# Swapping residues in a nanobody against SlyB

The target is the SlyB protein from Bacteroidales.

Target sequence: MKKLFFLGLITLSFVSCASSFNNEKIDTLKEQQKVLKMTTELNKLQLDYEKEKANNVELSKKAADINVEANIATTEFNTTNASSTVKDAKSTIKRLKEAKSINKKLAKSQKTLTKMEKKIAKLQAKIDDSNKRIKFVNN

Starting nanobody, numbered sequentially rather than by an antibody scheme: QVQLQESGGGLVQPGGSLRLSCAASGDISSLAYVGWYRQSPGKQRELVATISNRGITQHVYSVKGRFTISRENAKNAWYLQMNSLKPEDTGVYYCHAKDRRGDESWGQGTQVTVSS

The predicted pose of the binder on its target:
């Protein structure tokens, strides 16, 4: 009689533990799905970041060329009095405007890259935290 | 024509520093700007930094604040000071010059390896 009552209590405890274990497994699967979605988003963001880094390199190369062209045009205009014309002045101003435009594009590219780096770092941290929780629960 | 010779490459730990040097010879009086490119494994050669004959510098985003280009006109040389090196900075670094006509000259390259 006393041994059977102890077995009944143990059986109820096992049912409660089994129910809690099933809920924990479902929560782990939901967390794994969240990690997969975040990893997909991270990969897309990293691809976009690499594309923008390549664009920054191309803008930097264009800026180097445009700045040289503007410097040459300005130097030749200032040192060649006999050839100064309204057309030559307008061409020099156009070169300087092109240099200003490319430098503005570079500033925008740098700002975009800084924002992407922050987003990548935050998303990576969320993924790392979620992976730690999965490992802790499964152990 | 301009001939370029790099030096100063090597192996360094992450966070370390290197200084690359480029010595130029030949007809250097026509150079408009000079600089550095790099080629990482499996990638195309990419601009790193430029400096004009008037001292105007341009650095790409990935190296800004860590690398500094400088030029020593009296020695016909320019330099790349590389600080806070990262593994992604690994590659072959080429010195580069462009003249007023748009003609380009390249060095042979120097290996930079950033590894633990």
């Amino acid at each position: 009689m006393k041994k059977l009552f102890f077995l009944g209590l143990i059986t109820l405890s096992f049912v409660s533990c089994a129910s809690s274990f099933n809920n924990e497994k479902i929560d782990t699967l939901k967390e794994q799905q969240k990690v997969l979605k975040m990893t997909t988003e991270l990969n897309k963001l990293q691809l976009d970041y690499e594309k923008e880094k390549a664009n920054n390199v191309e803008l930097s190369k264009k800026a180097a060329d445009i700045n040289v062209e503007a410097n040459i045009a300005t130097t030749e205009f200032n040192t060649t009095n006999a050839s100064s014309t309204v057309k030559d002045a307008k061409s020099t101003i156009k070169r300087l405007k092109e240099a200003k435009s490319i430098n503005k594009k570079l500033a925008k590219s740098q700002k975009t890259l800084t924002k992407m780096e922050k987003k990548i770092a935050k998303l990576q941290a969320k993924i790392d935290d979620s992976n730690k929780r999965i490992k802790f629960v499964n152990n | 024509q301009v001939q370029l010779q790099e030096s100063g490459g090597g192996l360094v730990q992450p966070g370390g520093s290197l200084r690359l040097s480029c010595a130029a010879s030949g007809d250097i009086s026509s150079l408009a700007y000079v600089g550095w490119y790099r080629q990482s494994p499996g990638k195309q050669r990419e601009l790193v930094a430029t400096i004009s004959n008037r001292g105007i510098t341009q650095h790409v985003y990935s190296v800004k604040g860590r690398f500094t280009i400088s030029r020593e006109n009296a020695k016909n040389a320019w330099y790349l000071q590389m600080n806070s090196l990262k593994p992604e900075d690994t590659g072959v670094y080429y010195c580069h010059a462009k003249d007023r006509r748009g003609d380009e000259s390249w060095g042979q390259g120097t290996q930079v390896t950033v590894s633990s």

All structures and changes in binding described here come from computation, not experiment.

## Trial 1: Y33S and R54S

The binder's Tyr33, in the CDR1 loop, rests against the target's Ala64 and Val68 and hydrogen-bonds to Asp65. Its Arg54, in CDR2, lies against and hydrogen-bonds to target Asn71. What happens when both become serine?

Result: The variant ranks lower than the starting design, which is kept. Ser33 only grazes Val68, and Ser54 hardly reaches Asn71. Serine is probably too short to replace the lost contacts, though the cost cannot be divided between the two swaps.

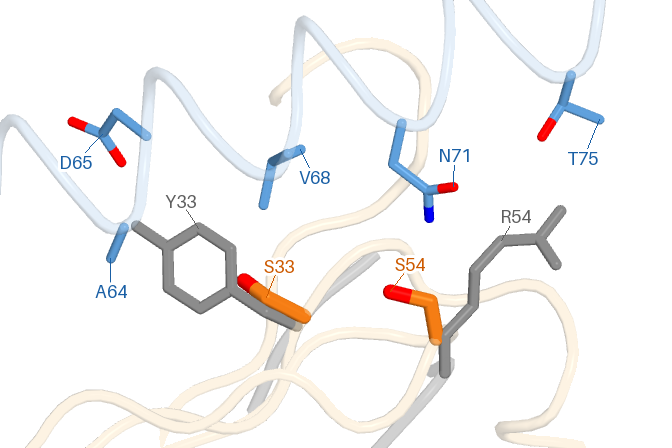
Y33S and R54S, with old side chains in gray, new ones in orange, and target Ala64, Asp65, Val68 and Asn71 in blue. These views use one predicted model apiece and draw its polar contacts as dashes; only those that persist from model to model count as bonds in the text.

## Trial 2: Y33F and R100V

Y33F keeps the binder's ring beside target Ala64 and Val68 but removes the hydroxyl that can bond to Asp65. R100V shortens a CDR3 residue that leans on target Ile72. How does this more hydrophobic pair fare?

Result: It is a far poorer predicted binder, and both swaps are dropped. The model cannot place it on the target with confidence. Losing the hydroxyl, or arginine's reach and charge, could be responsible.

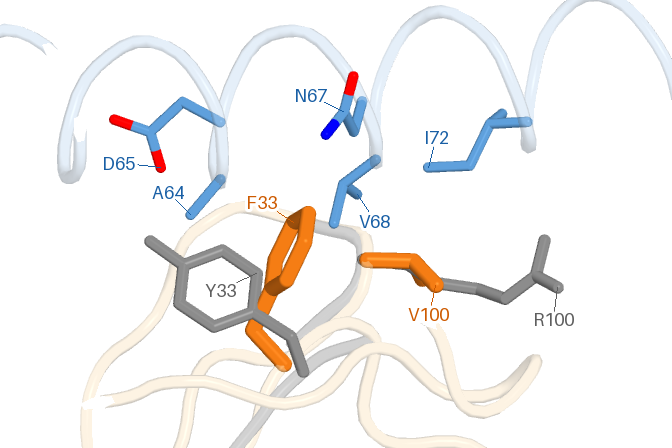
Y33F and R100V, shown with target Ala64, Asp65, Val68 and Ile72.

## Trial 3: Y33H and R100L

Can histidine, a smaller polar ring, take over from the binder's Tyr33 at target Ala64, Asp65 and Val68, while leucine replaces its Arg100 against target Ile72?

Result: By the model, this variant is much less likely to bind, so the starting design stays. No reliable arrangement of the complex emerges. Histidine can form hydrogen bonds but may not reach as far as tyrosine, and the leucine may carry its own cost.

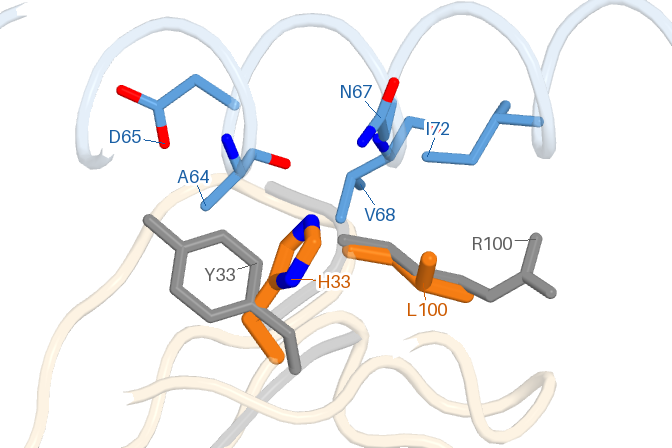
Y33H and R100L beside target Ala64, Asp65, Val68 and Ile72.

## Trial 4: Y33N and R100W

Here a small amide replaces the binder's Tyr33, which meets target Ala64, Asp65 and Val68, and a broad aromatic ring replaces its Arg100, next to target Ile72. What does this redistribution of bulk do?

Result: The design ranks far lower and is set aside. The nanobody docks differently, with its Asn33 touching and hydrogen-bonding to target Glu76 and its Trp100 against target Asn81. These new partners suggest that the pair no longer suits the original site.

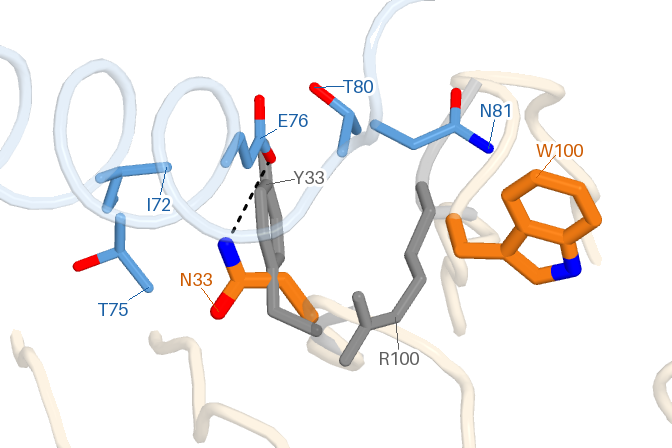
Y33N and R100W, with target Ile72, Glu76 and Asn81.

## Trial 5: Y33D and R100L

What if the binder becomes more negative? Y33D puts an acid where tyrosine contacts target Ala64, Asp65 and Val68, and R100L removes a positive charge beside target Ile72.

Result: Together the swaps are predicted to destabilize the complex greatly, and neither is kept. The binder's placement is too uncertain to assign contacts. Repulsion between its Asp33 and target Asp65 is plausible, but uncharged replacements have also fared badly, so charge need not be the cause.

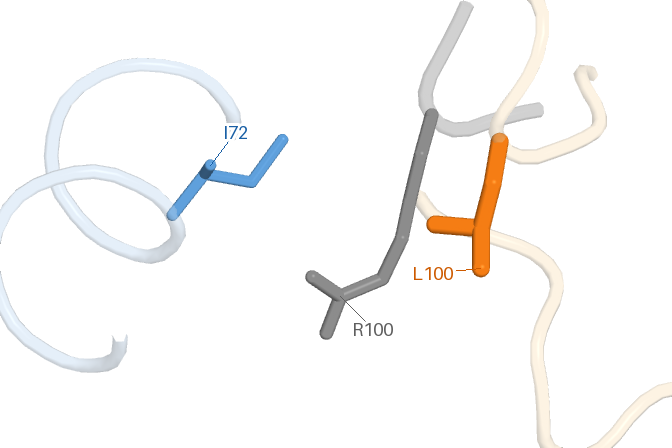
The R100L swap and target Ile72.

## Trial 6: A32V and Q58W

The binder's Ala32, in CDR1, sits against target Val68, while its Gln58, in CDR2, only brushes target Ser60, Ala63 and Leu106. How does the complex respond to larger, more hydrophobic side chains at both positions?

Result: The variant ranks far below the starting design, which remains the best design so far. The model finds no dependable way to dock it. Valine or tryptophan may crowd the interface, but the trial does not separate them.

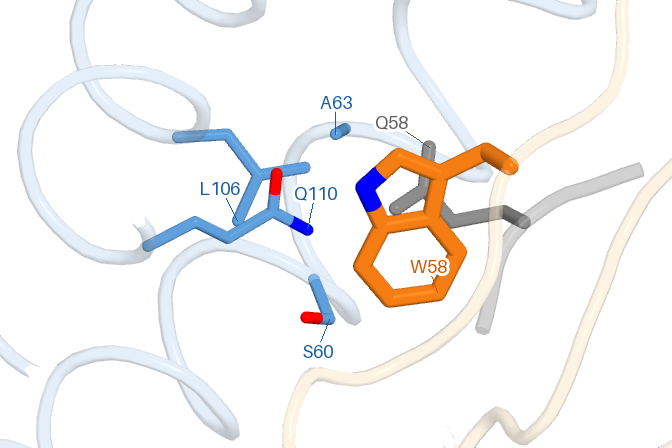
Q58W among target Ser60, Ala63, Leu106 and Gln110.

## Trial 7: T50V

Thr50, in the binder's CDR2, is in contact with target Ala64. Valine has nearly the same shape, with a methyl in place of the hydroxyl. Does the difference matter?

Result: The ranking is essentially unchanged, and Thr50 is retained. Val50 meets Ala64 just as threonine does, which suggests that this contact depends more on shape than on the hydroxyl.

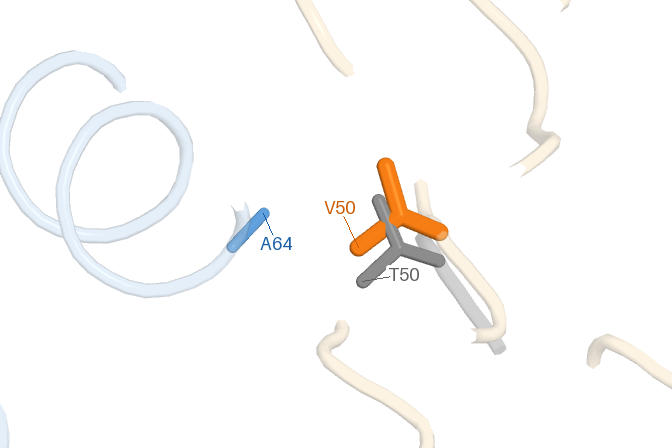
T50V next to target Ala64.

## Trial 8: R54M

The binder's Arg54 both touches and hydrogen-bonds to target Asn71. What comes of swapping it for methionine, which is also flexible but has no charge?

Result: The variant is a better predicted binder and becomes the best design so far. Met54 loses the hydrogen bond and only skims Asn71, so the contacts do not explain the gain. One possibility is that arginine's bond does not repay the cost of drawing a charged group partly out of water.

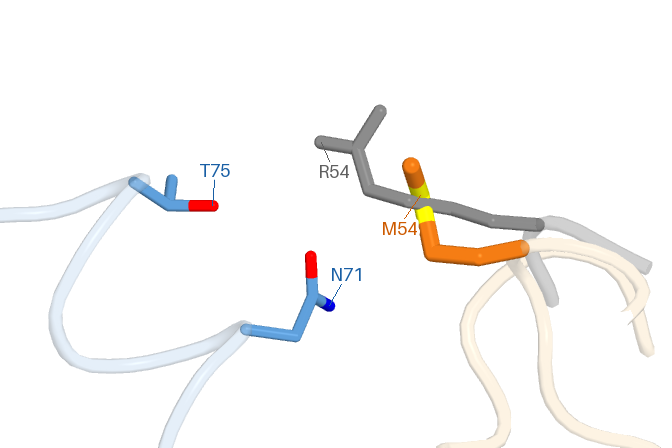
R54M, shown with target Asn71 and Thr75.

## Trial 9: Y33W

In the design carrying Met54, the binder's Tyr33 lies across target Ala64, Asp65 and Val68 and hydrogen-bonds to Asp65. How does tryptophan, a larger aromatic residue that can also donate a hydrogen bond, compare?

Result: This swap alone makes binding much less likely in the model, and Tyr33 stays. The predicted structure is too uncertain to show new contacts. The double ring may fit poorly here, and its donor sits in a different place from tyrosine's hydroxyl.

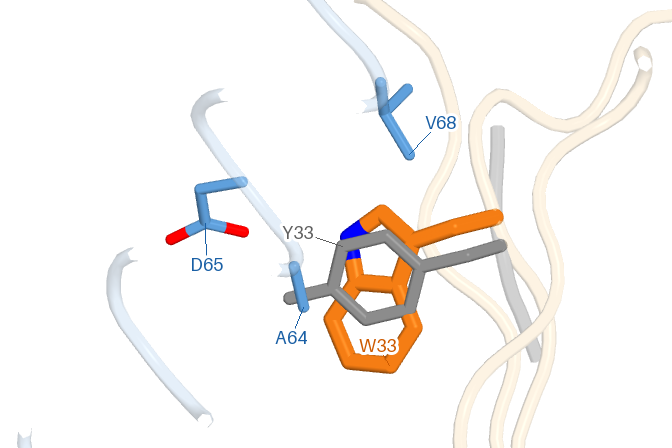
Y33W beside target Ala64, Asp65 and Val68.

## Trial 10: M54Y and I56L

In the binder's CDR2, Met54 makes only glancing contact with target Asn71, and Ile56 has no consistent partner on the target. What follows when they become tyrosine and leucine?

Result: The pair ranks higher, and both swaps are carried forward into the best design so far. Tyr54 settles against target Val68 and Asn71 and hydrogen-bonds to the backbone of Asn67, while Leu56 also rests on Asn67. Tyrosine offers the helix a flat surface with a polar tip, and leucine carries its branch farther out than isoleucine. The added contacts probably explain the gain, though neither swap can be credited alone.

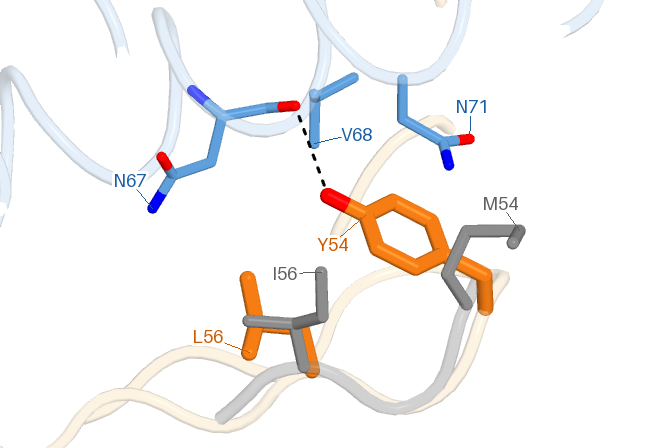
M54Y and I56L with target Asn67, Val68 and Asn71.

## Trial 11: Y33T

With Tyr54 and Leu56 in place, the binder's Tyr33 still covers target Ala64, Asp65 and Val68 and bonds to Asp65. What is the effect of threonine, which offers a hydroxyl on a short, branched side chain?

Result: A large destabilization of the complex is predicted, so the swap is discarded. The nanobody shifts, and its Thr33 touches target Ile72 instead. A hydroxyl is apparently not enough without the ring that carries it toward Asp65.

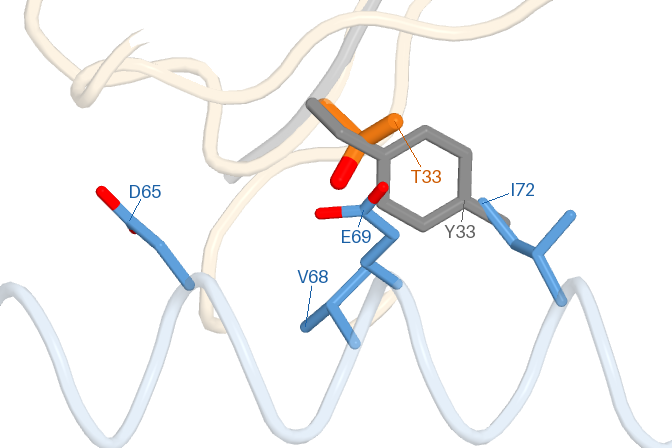
Y33T, with target Asp65, Val68, Glu69 and Ile72.

## Trial 12: A32F and Q58M

In the best design so far, the binder's Ala32 just reaches target Val68, and its Gln58 rests on target Ser60. How do phenylalanine at position 32 and methionine at 58 fare?

Result: They make a much poorer predicted binder and are not adopted. The model gives no trustworthy placement for the nanobody. As in trial 6, position 32 grows while position 58 loses its amide, so either crowding or lost polarity could be at work.

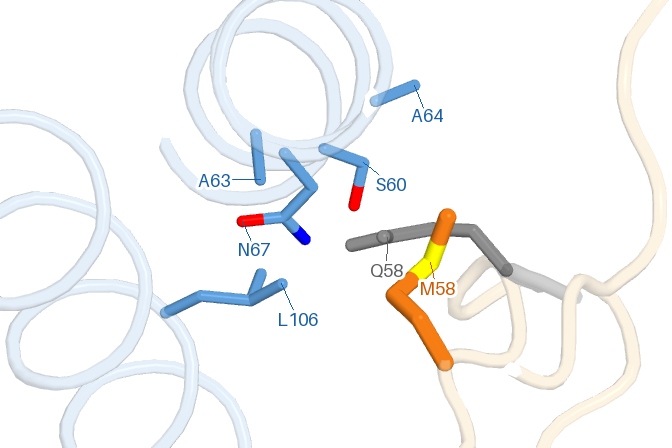
Q58M near target Ser60, Ala63, Ala64, Asn67 and Leu106.

## Trial 13: L56V

The binder's Leu56 leans on target Asn67. What happens with valine, which is also hydrophobic but one carbon smaller?

Result: The variant ranks far lower, and Leu56 is kept. The binder moves on the target, and Val56 makes no lasting contact. Like the original isoleucine, valine branches close to the backbone, so leucine's shape may be what lets it meet Asn67.

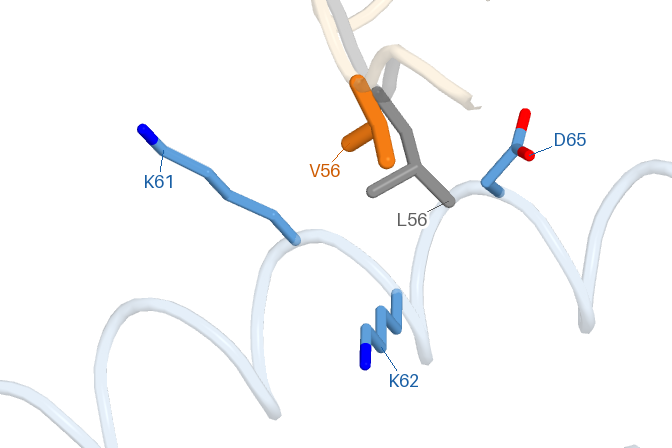
L56V, shown with target Lys61, Lys62 and Asp65.

## Trial 14: Y33R and Q58M

Y33R brings a positive charge to the binder position that meets target Ala64, Val68 and the acidic Asp65. Q58M replaces the binder's glutamine against target Ser60. How does the combination rank?

Result: It falls far below the best design so far, which stands unchanged. No convincing complex is modelled, so there is no evidence of a salt bridge from Arg33 to Asp65. Losing tyrosine's ring may be costly, but Q58M, also present in trial 12, could contribute.

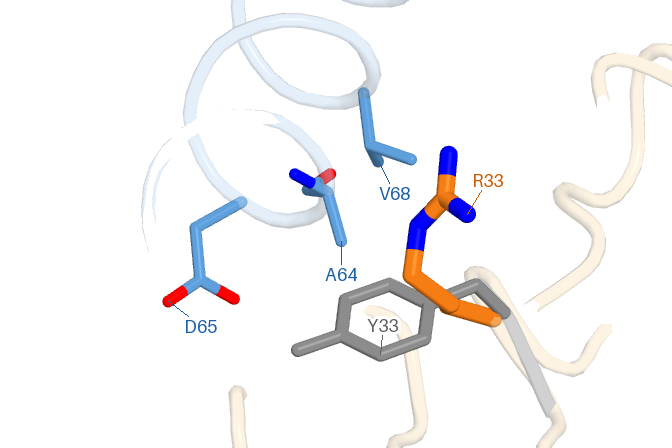
Y33R next to target Ala64, Asp65 and Val68.

## Trial 15: L56Y

What if the binder's Leu56, which lies against target Asn67, gives way to the longer, aromatic side chain of tyrosine?

Result: The model rates the variant far less likely to bind, and leucine remains. Despite its length, Tyr56 finds no stable contact with the target. Taken with valine and isoleucine, this suggests that the position needs a particular shape more than extra size.

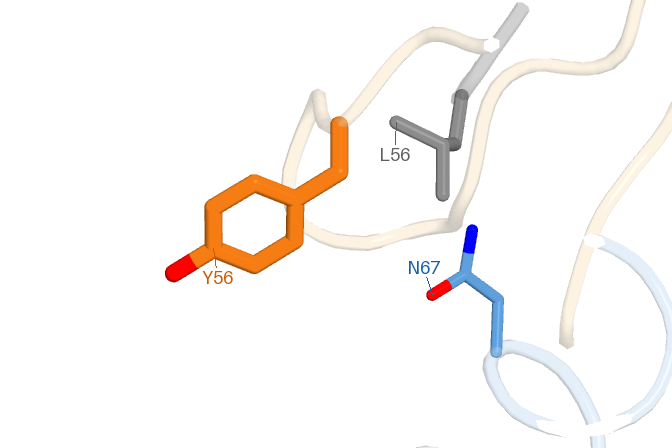
The L56Y swap and target Asn67.

## Trial 16: Y33K

Lysine has a flexible chain ending in a positive charge. How does it do in place of the binder's Tyr33, which spans target Ala64, Asp65 and Val68 and hydrogen-bonds to Asp65?

Result: The swap is predicted to destabilize the complex severely and is rejected. Where the nanobody would sit is unclear. A charge complementary to Asp65 seems unable to replace tyrosine's combination of a flat ring and a well-placed hydroxyl.

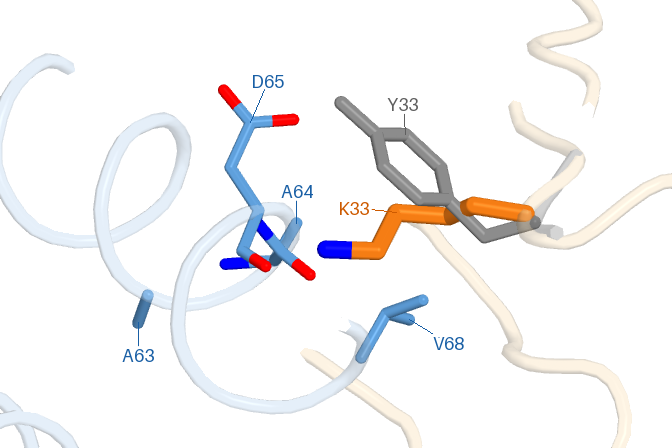
Y33K with target Ala63, Ala64, Asp65 and Val68.

## Which design ranks highest overall?

The best is the design from trial 10, which differs from the start by R54Y and I56L. It is a far better predicted binder than the starting nanobody, and its interface is modelled with confidence.

Final sequence: QVQLQESGGGLVQPGGSLRLSCAASGDISSLAYVGWYRQSPGKQRELVATISNYGLTQHVYSVKGRFTISRENAKNAWYLQMNSLKPEDTGVYYCHAKDRRGDESWGQGTQVTVSS

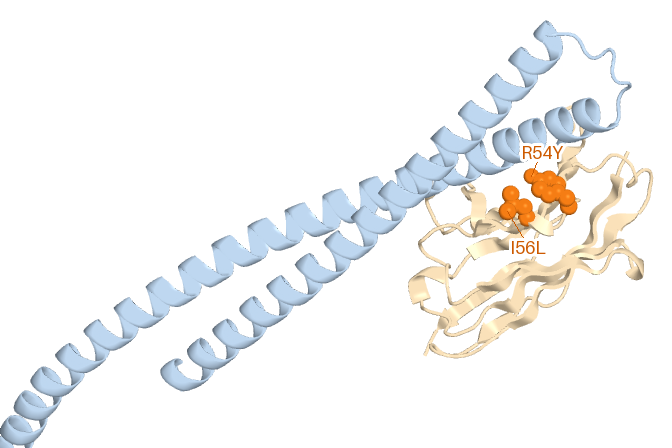
The whole final complex, with the target in pale blue, the binder in pale orange, and the changed side chains Tyr54 and Leu56 as orange spheres.

## What does this target want from a binder?

The predictions favor side chains that lie closely along the target's helical surface while supplying well-placed hydrogen bonds. The clearest case is the binder's Tyr33, which covers target Ala64 and Val68 and bonds to Asp65. Every variant lacking it ranks lower, and tryptophan, threonine and lysine each cause a large drop on their own.

In CDR2, the favored combination is Tyr54 with Leu56, together engaging target Asn67, Val68 and Asn71. At position 54, uncharged methionine also outranks arginine. At 56, leucine does far better than either valine or tyrosine. Position 50 accepts a small branched residue, threonine or valine, against target Ala64.

The modelled interface also includes binder residues that no trial changes, so their preferences are untested. In CDR3, Lys98 forms a salt bridge with target Asp65. In the framework, Leu47 meets target Ser60 and Lys61, Val60 meets target Val57, and Lys64 hydrogen-bonds to target Gln110. Framework Tyr61 nestles among target Asn56, Gln110, Leu113 and Glu117, bonding to Glu117 and, through its backbone, to Asn56.

The predictions argue against replacing the binder's Tyr33 or Leu56. More tentatively, they favor keeping its Ala32 small, Gln58 beside target Ser60 and Arg100 against target Ile72, since hydrophobic swaps at these positions rank far lower but are tested only in pairs.